# Nanobody edits against a bacterial cupin

Target, a bacterial cupin: MKATIKYFDKAQEYYFQEGCFITEVSNSSDDEGLSIVQARVEPGRTTAWHFLTESVERYVILEGCGEVELGKQEISRVKAGDVVIIPAGMLQRITNNGKQDLKFLAICSPRFKTESYREG

Starting nanobody: QVQLQESGGGLVQAGGSLRLSCAASGNLFSWVAEGWYRQAPGKEREFVAGIWTVGERQADSVKGRFTISRDNAKNTVYLQMNSLKPEDTAVYYCAAMMMLQSGIYWGQGTQVTVSS

Modelled complex:
């Protein structure tokens, strides 16, 4: 792996069936150990229950507030600066019950691959 | 790889209808999700509608007017656009996510112009 810069490009934002918008920042075979995306959850939306079969996922909250549910346990509130660490195989979802976008980085180790995603 | 080809754009009067098509070619056996996006002059690209195996969604600005559908035999996704408004004027892009891939593939875009 050589040193590189991955520039943020909002024009590449897409809607993912989980219920949020995704902008991939870094996710390629050049770095199998880790991927980074920005997720954007619109006000009033809850992402679908899901888990990743092969990756630990971390939400690093950038903007807004959310209510996260892990393993269908009690709701935990999170705000900008907070980090949610989610083991592989654990069901997860997050709700934006605020009036502004909830934005966070989703950081997966090893890197996210679509086949790892499972609906719960 | 996968190639996406949009068609069906053009000039239409307000209140009219258009049907956009997005034909896929290449390695087609791993579709996960597809969608339509649009970009008006001087604006950022925005989500219009998406479709996947068990669901679909339209952006709030087009809900009730646009319908997304897929013809698996033709590997083609459609956007039926009804009750068009001048605000719908944009380049419309088809996009697809594939199994075993990260990220999303984009088409070249097709122009839709709605005259008042």
């Amino acid at each position: 792996m050589k040193a590189t810069i991955k520039y943020f490009d909002k024009a590449q934002e897409y809607y993912f069936q989980e219920g949020c918008f995704i902008t991939e920042v870094s996710n390629s075979s050049d770095d199998e150990g880790l991927s980074i995306v920005q997720a954007r959850v619109e006000p009033g939306r809850t992402t679908a229950w899901h888990f990743l079969t092969e990756s630990v996922e971390r939400y690093v909250i950038l903007e807004g507030c959310g209510e996260v549910e892990l393993g269908k346990q009690e709701i935990s509130r999170v705000k900008a600066g907070d980090v949610v660490i989610i083991p592989a195989g654990m069901l997860q979802r997050i709700t934006n019950n605020g009036k502004q976008d909830l934005k966070f980085l989703a950081i997966c180790s090893p890197r996210f691959k679509t086949e790892s995603y499972r609906e719960g | 790889q996968v190639q996406l080809q949009e068609s069906g754009g053009g000039l239409v009067q307000a209140g009219g209808s258009l049907r956009l098509s997005c034909a896929a070619s290449g390695n087609l056996f791993s579709w996960v999700a597809e969608g339509w996006y649009r970009q008006a002059p001087g604006k950022e690209r925005e989500f219009v509608a998406g479709i996947w195996t068990v669901g679909e969604r339209q952006a709030d600005s087009v809900k009730g007017r646009f319908t997304i559908s897929r013809d698996n035999a033709k590997n083609t996704v459609y956007l039926q656009m009804n009750s068009l408004k001048p605000e719908d004027t944009a380049v419309y892009y088809c996009a697809a996510m594939m199994m075993l891939q990260s990220g999303i593939y984009w088409g070249q875009g097709t122009q839709v112009t709605v005259s008042s």

The site spanned the target's strand residues Y14, Y15, F16, F21 and E24, nearby loops, and helical T114 and E115. Numbering is sequential along each chain, not an antibody scheme. All structures and effects on binding described here were computed, not measured.

Trial 1. A to Y at position 33 (CDR1) was paired with I to F at position 104 (CDR3). A33 had grazed target Q17, and I104 had packed against target Y14. Computed binding went down, and the parent sequence stayed. No reliable pose emerged, so any crowding by the larger rings remained conjecture.

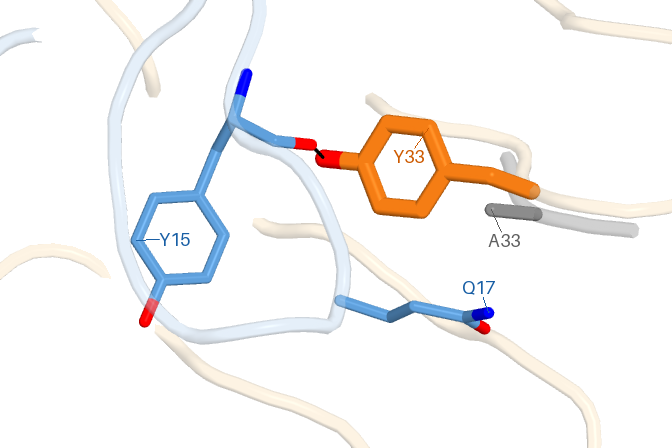
A to Y at position 33 near target Y15 and Q17, with the old side chain gray, the new one orange and target residues blue. Each close-up shows one of several predicted models, with close polar atoms joined by dashes; the text counts only contacts that most of the models share.

Trial 2. The edits were R to H at position 57 (CDR2) and M to K at position 97 (CDR3). R57 had packed on and hydrogen-bonded to target Y15 and formed a salt bridge with target E42, but lay near the like-charged target R45. M97 had packed on target Y14, F16 and T114. Computed binding went up, and this became the parent sequence. H57 kept only the Y15 packing, while K97 packed on Y14 and formed a salt bridge with target E24. The new charge pair, reduced repulsion or both may have helped.

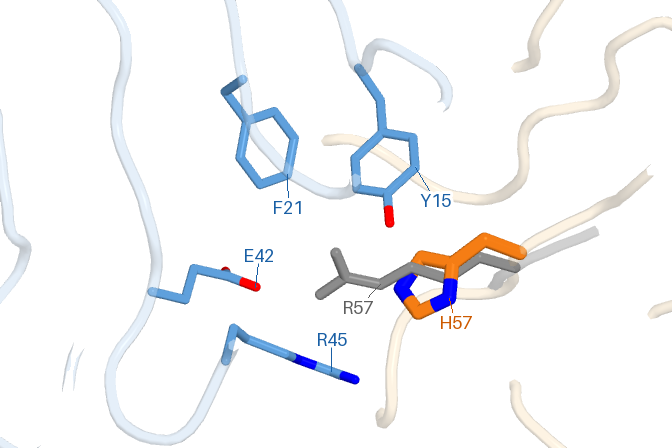
R to H at position 57, with target Y15, F21, E42 and R45.

Trial 3. L became V at position 100, a CDR3 residue that had brushed target E115. The edit was expected to enhance affinity and was carried forward. Valine's own contact was equally faint, but binder M99 gained packing on E115 and binder S102 on target N27. The shorter side chain perhaps let the loop settle.

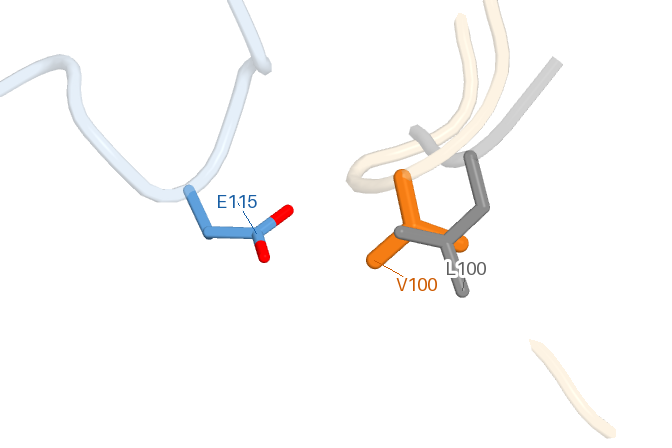
L to V at position 100, beside target E115.

Trial 4. V to L at position 54 (CDR2) came with K to P at position 97. V54 had grazed target E119, and K97 had contacted target Y14 and E24. Computed binding went down sharply, and both edits were dropped. The pose was uncertain. Proline cannot form the salt bridge and may have distorted the backbone, though its effect was not isolated.

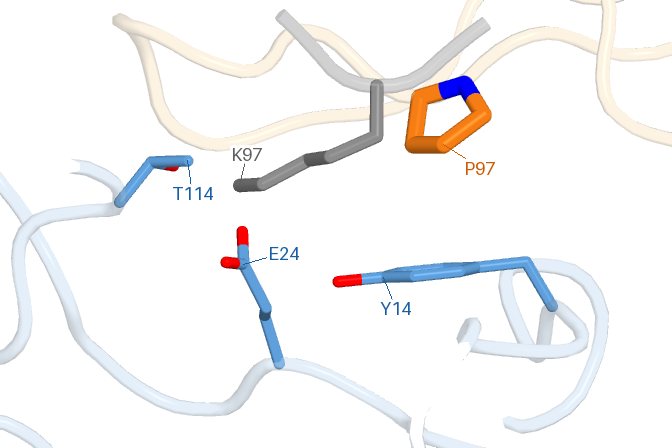
K to P at position 97, with target Y14, E24 and T114.

Trial 5. In CDR3, S became P at position 102 and G became F at position 103. S102 had packed on target N27 and hydrogen-bonded to its backbone, while G103's backbone had bonded to target E24. The pair was expected to reduce affinity and was not kept. P102 only skimmed E24 and N27, and F103 made no stable contact. Losing both hydrogen bonds was a likely cause.

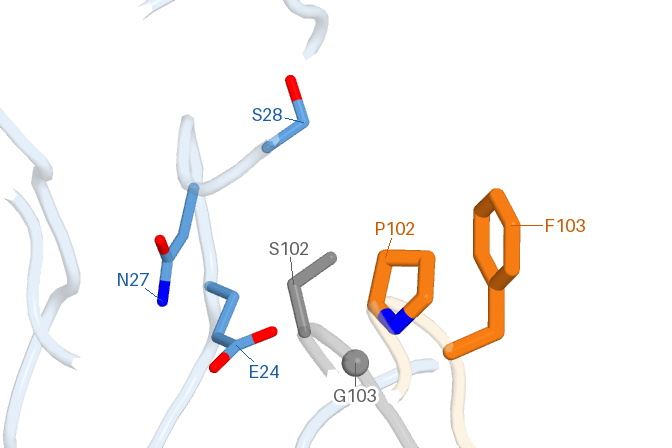
S to P at position 102 and G to F at position 103, with target E24, N27 and S28.

Trial 6. K to R at position 97 and G to S at position 103 changed two residues that had contacted target E24. Computed binding went down steeply, leaving the parent sequence unchanged. No dependable pose was found. Although the positive charge remained, arginine's shape or the loss of glycine's flexibility may have spoiled the fit.

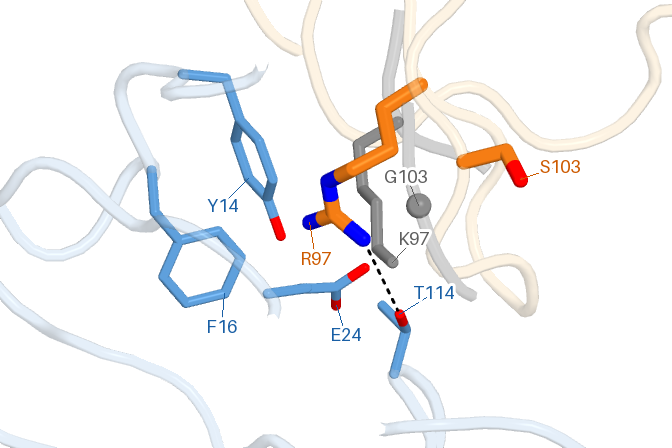
K to R at position 97 and G to S at position 103, with target Y14, F16, E24 and T114.

Trial 7. The edits were A to S at position 33, which had no stable contact, and V to G at position 54, which had grazed target E119. Together they were expected to enhance affinity, and both entered the parent sequence. Neither new residue steadily touched the target, so contacts did not explain the gain.

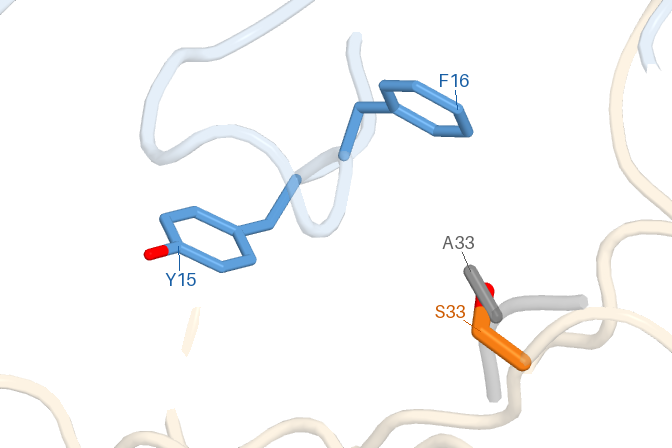
A to S at position 33, near target Y15 and F16.

Trial 8. M became S at position 99 (CDR3). Methionine had packed on target T114 and E115, with a backbone hydrogen bond to T114. Computed binding went down markedly, and M99 was retained. Serine scarcely reached T114, the pose shifted, and contacts with target K10 and N27 disappeared. The long nonpolar side chain had probably anchored the loop against the helix.

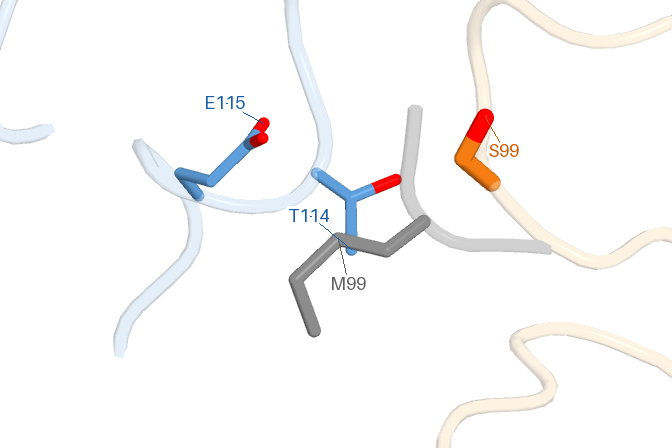
M to S at position 99, with target T114 and E115.

Trial 9. G to P at position 103 replaced the residue whose backbone had bonded to target E24. This was expected to reduce affinity greatly and was discarded. Proline made no steady contact, and the binder moved, losing packing on target K10, Y14 and T114. Its rigid ring and missing amide hydrogen probably ruled out glycine's interaction.

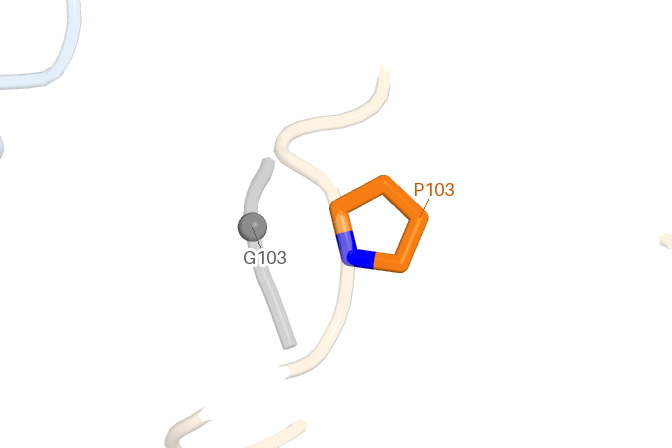
G to P at position 103, with the old binder laid onto the new pose and no target residue close enough to draw.

Trial 10. K to L at position 97 accompanied G to N at position 103, both previously partners of target E24. Computed binding went down, and the parent sequence stood. L97 packed on target Y14, F16 and T114, N103 made no stable contact, and binder S102 left target N27 for T114. The added nonpolar packing apparently did not repay the loss of both E24 bonds.

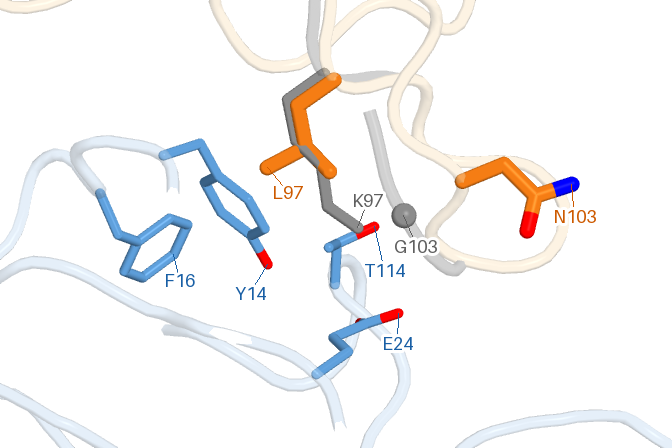
K to L at position 97 and G to N at position 103, with target Y14, F16, E24 and T114.

Trial 11. I became L at position 104, where it had packed on target Y14. The edit was expected to reduce affinity substantially and was set aside. Leucine still met Y14 and added packing and a backbone hydrogen bond with target Q12. However, binder E44, S102 and W106 lost packing on target K10, N27 and Q12, respectively. Isoleucine's branching close to the backbone may have positioned the loop better.

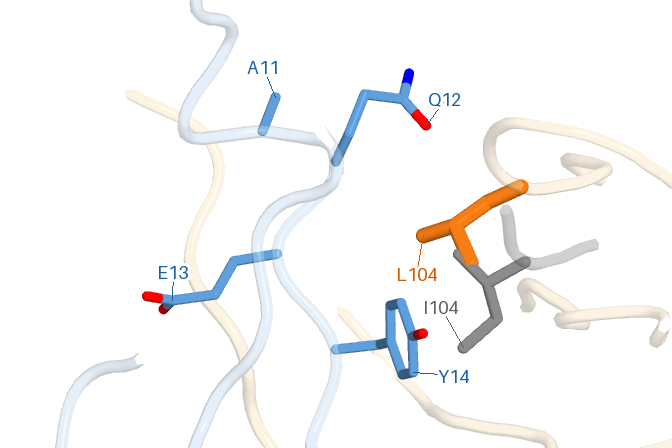
I to L at position 104, with target A11, Q12, E13 and Y14.

Trial 12. Q to G at position 101 (CDR3) removed a side chain that had no steady contact. Computed binding went down, so glutamine stayed. Glycine's backbone bonded to target E24, but the pose shifted and framework Y37 lost its hold on target Y14 and Y15. Extra flexibility may have favored a poorer placement.

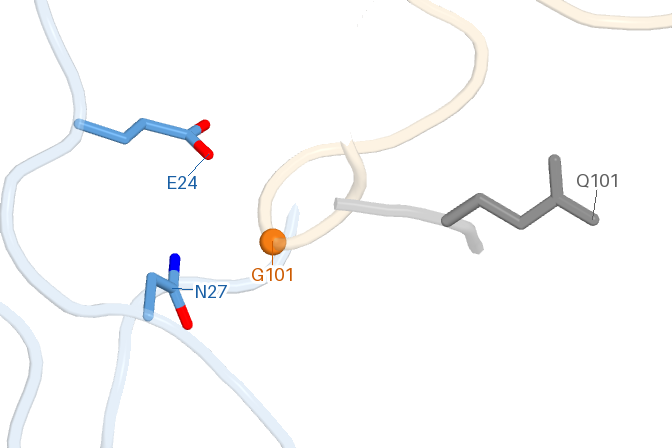
Q to G at position 101, with target E24 and N27 and the old binder laid onto the new pose.

Trial 13. W became G at position 52 (CDR2), where the indole had packed on target Y15 and Q17. Computed binding went down by a wide margin, and the edit was rejected. Glycine made no stable contact. New hydrogen bonds from binder S33 and T53 apparently could not replace the broad aromatic surface.

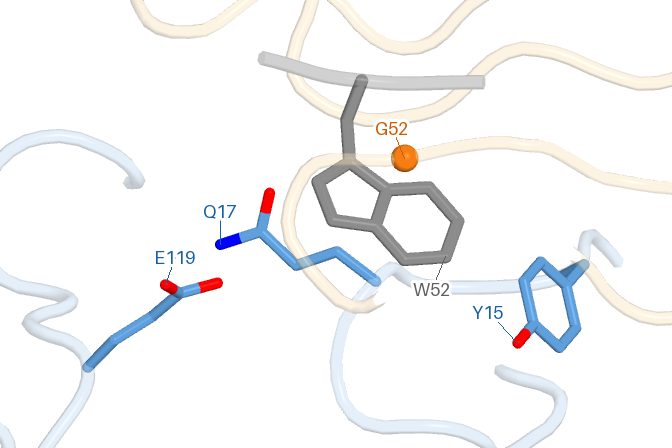
W to G at position 52, with target Y15, Q17 and E119.

Trial 14. I to F at position 104, against target Y14, was tried alone. It was expected to reduce affinity strongly and was not adopted. Phenylalanine still packed on Y14, so contacts did not explain the drop. As with leucine, shape seemed to matter beyond hydrophobicity.

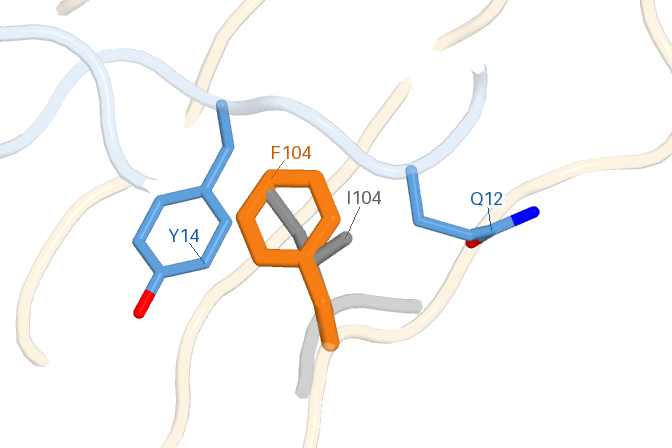
I to F at position 104, with target Q12 and Y14.

Trial 15. V to I at position 32 (CDR1) joined I to L at position 104. The old residues had packed on target T114 and Y14, respectively. Computed binding went down heavily, and neither edit was kept. I32 additionally reached target F16 and L104 again engaged target Q12, but binder Y37 lost target Y14 and Y15. Trial 11 suggested that leucine alone could account for the drop.

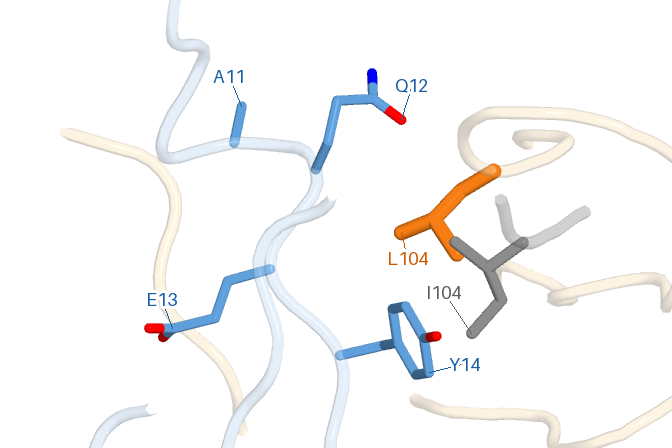
I to L at position 104, shown with target A11, Q12, E13 and Y14.

Trial 16. T to R at position 53 (CDR2) was combined with G to P at position 103. T53 had no stable contact, whereas G103 had bonded to target E24. The pair was expected to reduce affinity considerably and was dropped. Neither new residue steadily touched the target, and the pose shifted much as in trial 9, pointing to proline as the likely cause.

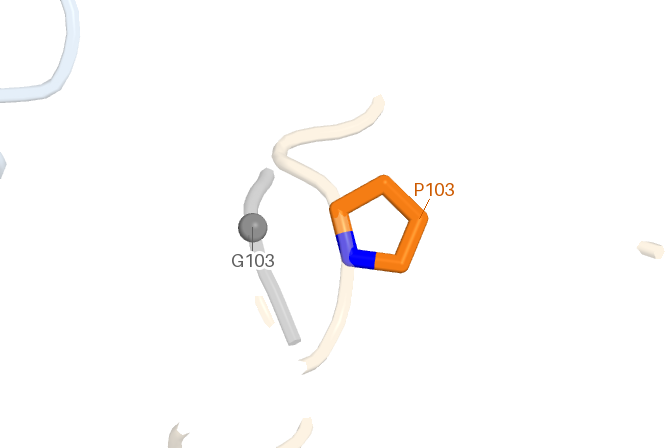
G to P at position 103, with the old binder overlaid on the new pose and no target residue near enough to show.

The best design was the parent sequence from trial 7, carrying S33, G54, H57, K97 and V100. Its computed binding was far above the start's, with moderate confidence in the modelled interface.

Final nanobody: QVQLQESGGGLVQAGGSLRLSCAASGNLFSWVSEGWYRQAPGKEREFVAGIWTGGEHQADSVKGRFTISRDNAKNTVYLQMNSLKPEDTAVYYCAAKMMVQSGIYWGQGTQVTVSS

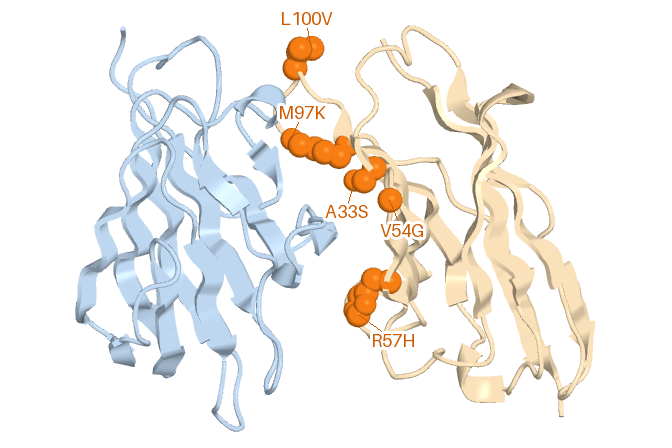
The final complex, with the target pale blue, the binder pale orange and side chains that differ from the start as orange spheres.

The predictions favored covering target Y14 and Y15 with aromatic and closely fitted nonpolar side chains, notably binder W52 and I104, alongside the untested framework residues Y37 and F47. Target T114 and E115 suited a long methionine at binder position 99, with valine preferred to leucine at 100. Lysine at 97 and glycine at 103 engaged target E24, and serine at 102 held target N27. Histidine at 57 and small residues at 33 and 54 were favored, although these, like K97, were gained only in paired edits. The predictions argued against proline at 103, leucine or phenylalanine at 104, serine at 99 and glycine at 52 or 101, and against adding a local contact at the cost of established ones elsewhere.